Q: The target is ribosome-binding factor A from Pseudomonadota: MPREFSRALRVGEQIHRELAVLIRTELKDPGVGMITLGDVEVSRDLAYARVYFTVLGDDAARTASESALRRASGFLRRELGRRMRLRIVPELRFVYDDSQAHGDRLDALIAKALRQDRERHSED

The starting design is a 91-residue minibinder: SRSEERERLEERSRRLRAKLRYLFRKLARLFNLIQKYREELEAAEGDEEREEEIYEKIDKAQSERRQLRADRADYLERYVEAVERLRELER

Here is the predicted structure of the unmutated complex.
């Protein structure tokens, strides 16, 4: 019997493939670092796609790449629709992926969370 | 005693930090594994039976990642709470 796959899973993997090509070939901003796409999680109703990414480089390259992706999200969405021949294309939401953090980066993330929690409690 | 509570919270904080490091490393390995599966999926284009096997592997890996992310969020909250209590004891 054929195995069932969710439509969101299949669409997400197709978006991952096409978007990786589009970012590499079409996004030419000088500040863009080496972007690696992680998961693409498409909502069940196909309304939006959460696109996880990492950037090889320092914090400046990360910030520049995140900004470039957000500015280009409308263009990337339209190009996905053309390449995938979709009438309704999910809205792209880019999220920096901290899954590969270790060593000093992990400690920095924990320290940031502690400062934010302390500031929130002080306001209360 | 205040000294005993501090030692207890310091030990708890160290345990939580070690668990968080483990979770971050495991999540990184899982994302690399999924990327490897995506490369295999692309190479298997046209082989429907092989593609279905690879989609199953990706689905399982993504489900595990969702659980690990939830665990990480929970442990991070516990860690922040422990450090906040330690700060209170320093006053």
């Amino acid at each position: 019997m054929p195995r069932e796959f969710s439509r969101a899973l299949r669409v997400g993997e197709q978006i991952h493939r096409e978007l990786a090509v589009l970012i590499r070939t079409e996004l030419k901003d000088p500040g863009v670092g080496m972007i690696t796409l992680g998961d693409v999680e498409v909502s069940r109703d196909l309304a939006y796609a959460r696109v996880y990414f990492t950037v090889l480089g320092d914090d400046a390259a990360r910030t520049a790449s995140e900004s470039a992706l957000r500015r280009a999200s409308g263009f990337l969405r339209r190009e996905l629709g053309r390449r995938m021949r979709l009438r309704i294309v999910p809205e792209l939401r880019f999220v920096y992926d901290d899954s590969q953090a270790h060593g000093d980066r992990l400690d920095a993330l924990i320290a940031k969370a502690l400062r934010q929690d302390r500031e929130r409690h002080s306001e209360d | 005693s205040r000294s005993e509570e501090r030692e207890r919270l310091e030990e708890r904080s160290r345990r939580l930090r070690a668990k968080l490091r483990y979770l971050f490393r495991k999540l990184a390995r899982l994302f690399n594994l999924i990327q490897k599966y995506r490369e295999e999926l692309e190479a298997a284009e046209g082989d429907e039976e092989r593609e279905e096997e690879i989609y199953e592997k990706i689905d399982k890996a993504q489900s595990e990642r969702r659980q690990l992310r939830a665990d990480r969020a929970d442990y991070l909250e516990r860690y922040v709470e422990a450090v906040e209590r330690l700060r209170e004891l320093e006053r």

What is the site like?

A: Target strands carry Thr36, Asp39, Glu41 and Tyr52, flanked by helical Phe5, Leu9, Glu13 and His16 and a mostly helical stretch from Asp97 to Arg118. It mixes acidic and hydrophobic patches. All structures and changes in binding here are predictions, not measurements.

Q: In round one, would the binder bind better or worse after R38Y/R69F/R72H?

A: Worse, by prediction. Three binder arginines, one in helix 1 and two in helix 2, become aromatic. Losing positive charge may suit an acidic site poorly, but neither design has a reliable placement on the target. The starting design remains the parent, the one each change builds on.

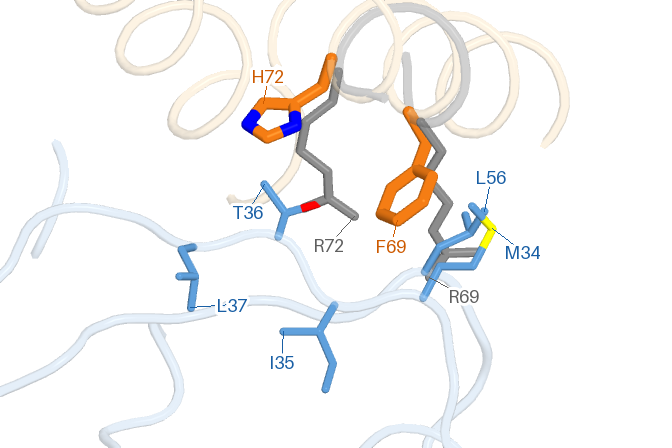
R69F/R72H near target Met34, Thr36 and Leu56, with the old binder overlaid on the new pose, old side chains gray, new ones orange and target residues blue. Dashes in these pictures mark polar contacts in a single prediction; the discussion ignores those that don't recur across predictions.

Q: Does V83T sacrifice binding strength?

A: No, predicted strength is preserved. Threonine adds a hydroxyl in helix 2 while keeping valine's branched shape. Neither version docks convincingly, and Val83 stays.

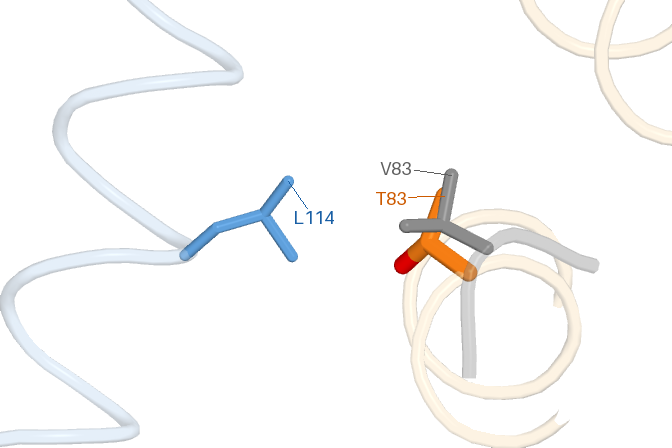
V83T beside target Leu114.

Q: Does E42M compromise recognition of the target?

A: No, modelled recognition is essentially unaffected. Replacing an acid in helix 1 with a flexible hydrophobic side chain leaves the placement uncertain, and the parent stands.

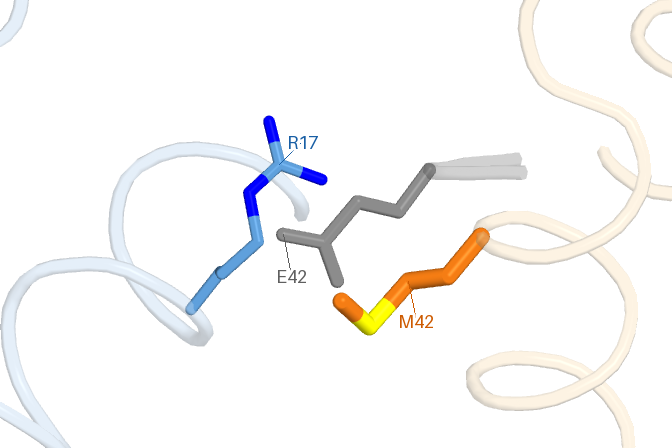
E42M beside target Arg17.

Q: How does E52D fare against the parent?

A: About equally, as computed. This helix 2 side chain keeps its charge and shortens by one carbon. There are no dependable contacts to compare, and the change is dropped.

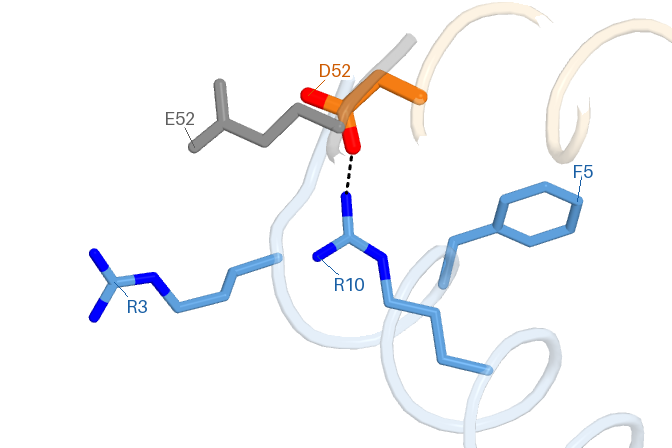
E52D with target Arg3, Phe5 and Arg10.

Q: Would binding be better or worse after F24Y/Q62L/V80I?

A: Neither, it is expected to be similar. Binder position 24 in helix 1 stays aromatic, while helix 2 becomes more hydrophobic. The binding mode is still unresolved, and none of the three is kept.

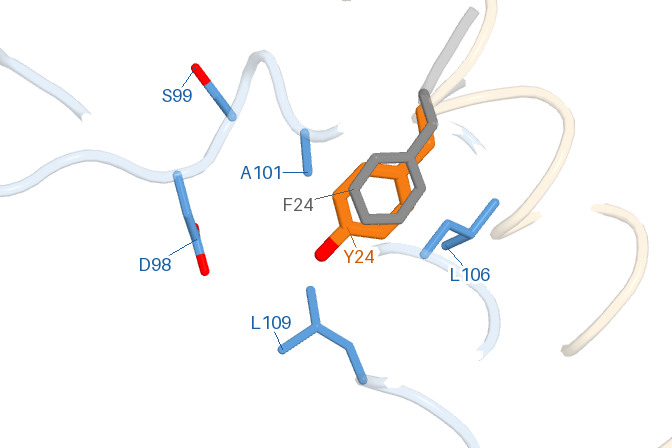
F24Y with target Asp98, Ser99, Ala101, Leu106 and Leu109.

Q: Does E84D sacrifice binding strength?

A: No, computed strength is about the same. Another helix 2 acid shortens, with no trustworthy placement before or after. The parent keeps Glu84.

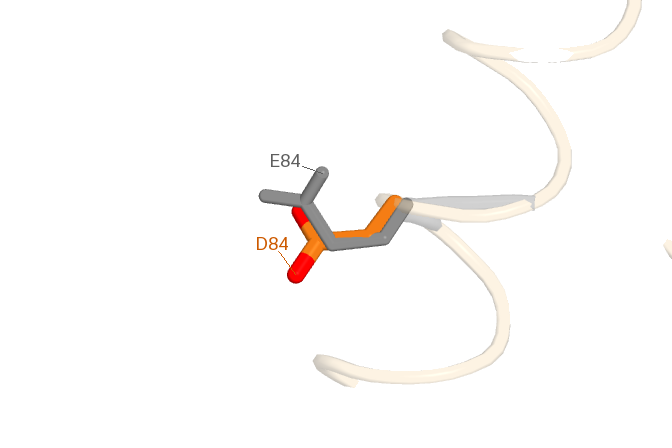
E84D, with the old binder overlaid on the new pose and no target residue near enough to draw.

Q: Does F24N compromise recognition?

A: No, predicted recognition improves. The binder now takes a credible position, with its Asn24 grazing target Asp98, Ser99, Ala101 and Leu106. Since neither phenylalanine nor tyrosine gives such a placement, a smaller polar side chain may let helix 1 settle where a ring is too bulky. This becomes the parent.

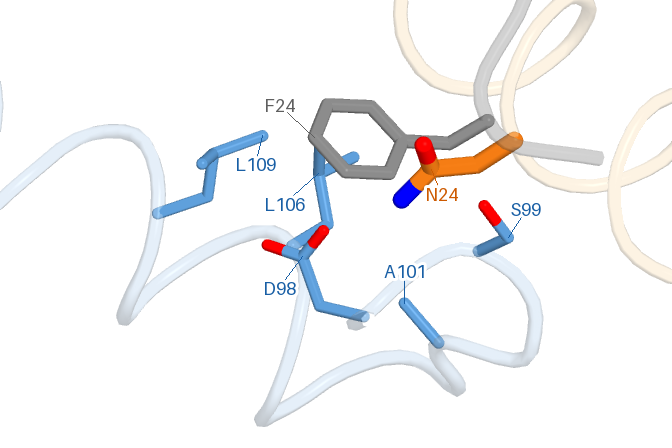
F24N with target Asp98, Ser99, Ala101, Leu106 and Leu109.

Q: How does N24W/F31V/Y55D fare in the next round?

A: Far worse, by prediction, and the binder no longer docks reliably. Tryptophan puts a large ring back at position 24. Valine replaces helix 1's Phe31, which lies against target Thr36, Gly38 and Gln100, and aspartate replaces helix 2's Tyr55, which rests on target Phe5, Arg10 and Glu13. Crowding at one spot and lost aromatic packing at two others could all contribute. The parent stays.

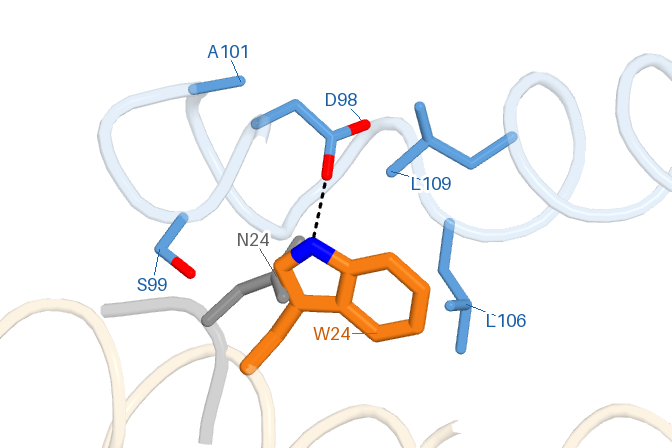
N24W with target Asp98, Ser99, Ala101, Leu106 and Leu109.

Q: Would the binder bind better or worse after A28R?

A: Neither, modelled binding is similar. Ala28 in helix 1 only brushes target Ser99 and Gln100, and arginine adds just a light touch on Ala101. The long side chain apparently finds no useful partner, and it is not kept.

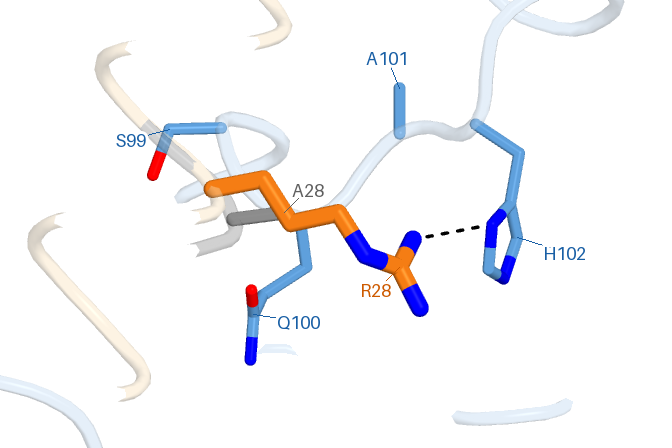
A28R with target Ser99, Gln100, Ala101 and His102.

Q: Does R72Y sacrifice binding strength?

A: No, predicted strength improves greatly. Arg72 in helix 2 forms a salt bridge with target Asp98 and leans on Leu109, whereas tyrosine lies against Ser99. Binder Asn24 gains a hydrogen bond to the backbone of target Ser99, and binder Arg65 gains one to Gln100.

In exchange, binder Arg38 and Arg69 lose salt bridges to target Asp39 and Asp97 respectively, and binder Leu76 leaves target Leu109. The ring may seat both helices better around Ser99 and Gln100, outweighing those losses. This is the new parent.

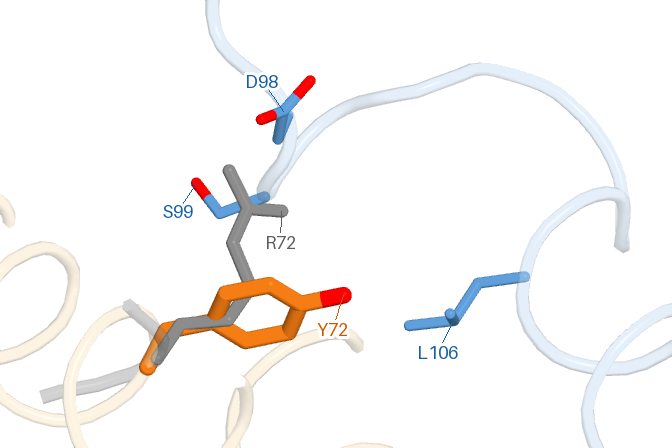
R72Y near target Asp98, Ser99 and Leu106, with the old binder overlaid on the new pose.

Q: Does L27P compromise recognition?

A: Yes, modelled recognition is severely compromised. Binder Leu27 rests on target Ser99, while proline makes no lasting contact. Proline lacks the backbone hydrogen that a helix needs, so it probably distorts helix 1. The hydrogen bonds from binder Asn24 and Arg65 disappear, and new contacts between binder Tyr72 and target His102 do not compensate. The change is discarded.

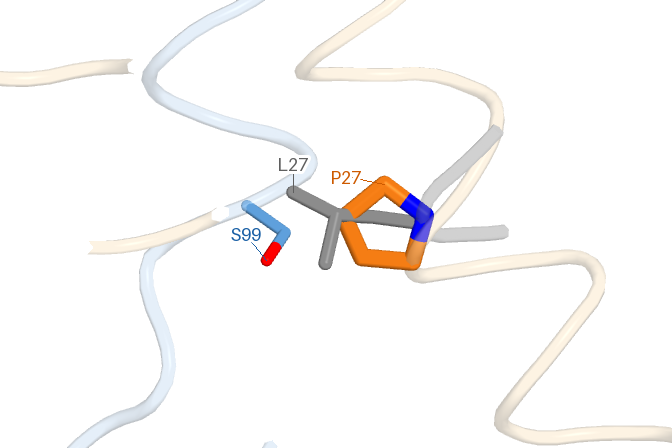
L27P beside target Ser99.

Q: How does R17Q/N24D/D59L fare against the parent?

A: Far worse, as computed. In helix 1, Gln17 loses arginine's contact with target Ile110, and Asp24 gives up the backbone hydrogen bond to target Ser99, merely skimming His102 and Gly103. In helix 2, Leu59 touches target Leu9, where aspartate touches Phe5 too. Binder Arg65 also loses its bond to target Gln100.

Unlike asparagine, a charged aspartate side chain cannot donate a hydrogen bond, which may matter at position 24, but the three effects cannot be separated. None is carried forward.

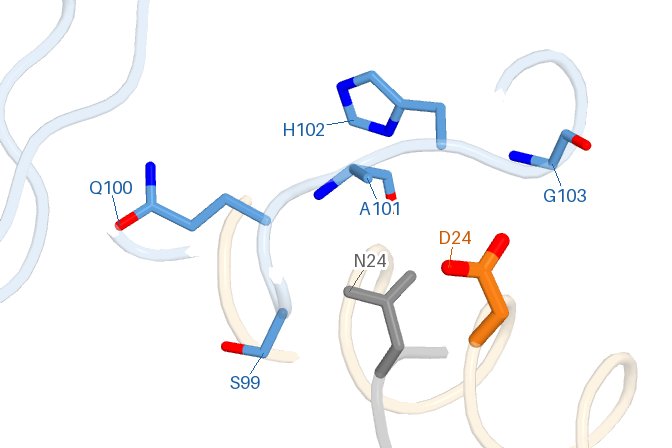
N24D with target Ser99, Gln100, Ala101, His102 and Gly103.

Q: Would binding be better or worse after R38Q?

A: Much worse, by prediction. Arg38 in helix 1 forms a salt bridge with target Glu13 and a hydrogen bond with His16. Glutamine hydrogen-bonds to both but has no charge, and binder Gln62 and Arg65 lose their bonds to target Glu13 and Gln100. Polarity alone seems insufficient beside this acid, and the parent keeps arginine.

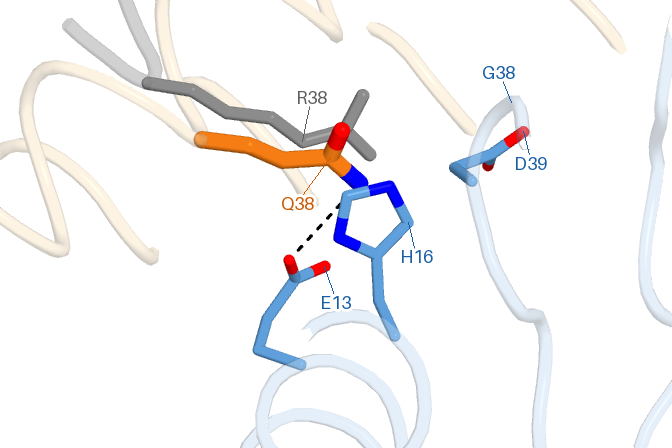
R38Q with target Glu13, His16, Gly38 and Asp39.

Q: Does Y55N sacrifice binding strength?

A: Yes, a great deal of predicted strength is lost. Binder Tyr55 covers target Leu9, Arg10 and Glu13, and with asparagine the placement becomes uncertain. The earlier variant carrying Y55D also loses its placement, which suggests that a short polar side chain cannot replace the ring's broad surface. Tyr55 stays.

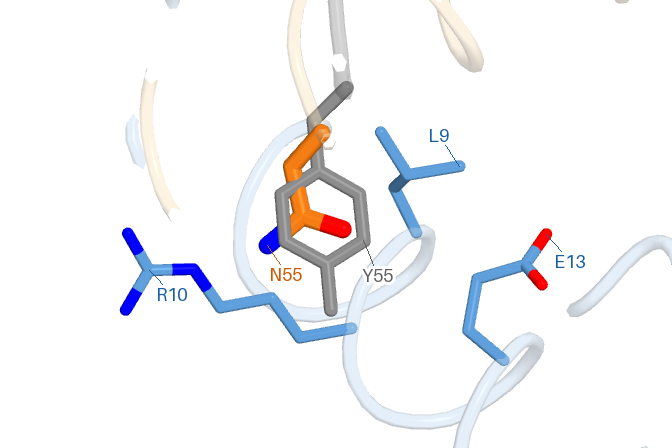
Y55N with target Leu9, Arg10 and Glu13.

Q: Does L27A/V80I/E84R compromise recognition?

A: No, computed recognition improves. In helix 1, Ala27 sits against target Gln100, where leucine meets Ser99. In helix 2, Ile80 and Arg84 lightly touch target Ile110 and Asp117, whereas their predecessors make no stable contact. Binder Arg69 regains its salt bridge to target Asp97 and binder Tyr72 adds contact with Asp98, though binder Arg65 loses some packing against Asp39.

Alanine, unlike proline, favors a helix and may allow a closer fit, while arginine may suit the nearby acid better than glutamate does. No single change can take the credit, and all three enter the parent.

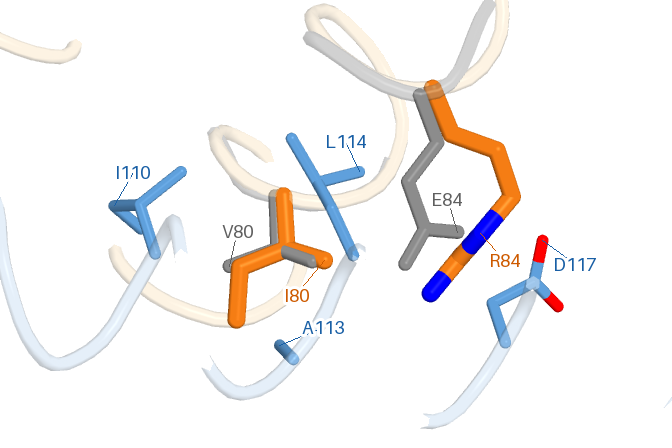
V80I/E84R near target Ile110, Ala113, Leu114 and Asp117, with the old binder overlaid on the new pose.

Q: How does R66K/R69L/Y72M fare?

A: Far worse, by prediction. In the parent's helix 2, Arg66 pairs with target Glu41, and Arg69 bridges Asp39, Glu41 and Asp97 while resting on Tyr52. Neither Lys66 nor Leu69 holds a contact. Met72 just brushes target Leu106, where tyrosine covers Asp98 and Ser99. The binder shifts, losing the hydrogen bonds from its Asn24 and Arg65. Lost pairing with the acidic cluster is a plausible cause, though no change is isolated. The parent stands.

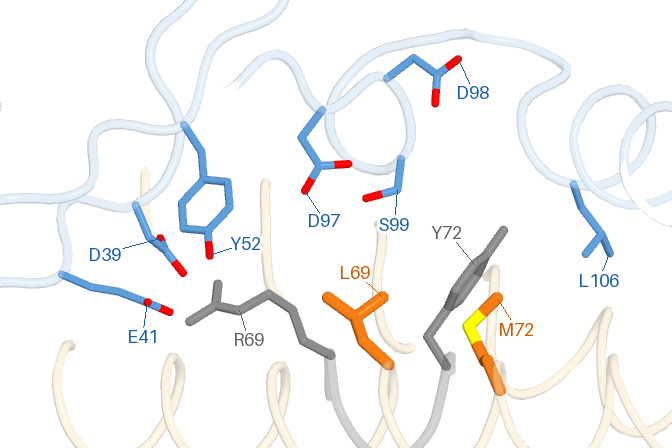
R69L/Y72M with target Asp39, Glu41, Tyr52, Asp97, Asp98, Ser99 and Leu106.

Q: Which design is best overall?

A: The one carrying F24N/L27A/R72Y/V80I/E84R, which has a confidently modelled interface and is predicted to bind far better than the start: SRSEERERLEERSRRLRAKLRYLNRKAARLFNLIQKYREELEAAEGDEEREEEIYEKIDKAQSERRQLRADYADYLERYIEAVRRLRELER

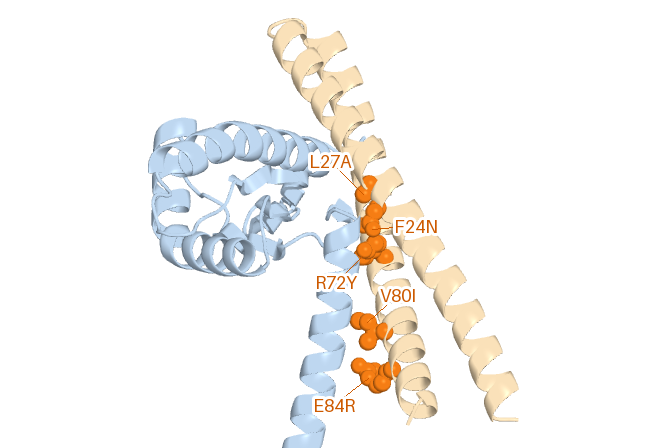
The final complex, with the target pale blue, the binder pale orange and side chains that differ from the start as orange spheres.

Q: What does this target want from a binder?

A: The predictions favor arginines facing its acids: binder Arg38 at target Glu13, binder Arg65, Arg66 and Arg69 at the cluster of Asp39, Glu41 and Asp97, and binder Arg17 at Asp107. They also favor aromatic packing, with binder Tyr55 on the helix bearing target Leu9, Phe31 on Thr36 and Gln100, and Tyr72 on Asp98 and Ser99, where a ring does better than arginine.

Near target Ser99 and Gln100, compact residues are preferred: a neutral hydrogen-bonding asparagine at binder position 24 and, less certainly, alanine at 27. Binder Leu20, Leu76, Tyr79 and Val83 supply hydrophobic cover for target Leu106, Leu109, Ile110 and Leu114.

The predictions disfavor proline at binder position 27, loss of the charge at 38 and a short polar side chain at 55. Rings at 24 also look unfavorable, and combined changes suggest avoiding an acid there or replacing Arg66, Arg69 and Tyr72 together.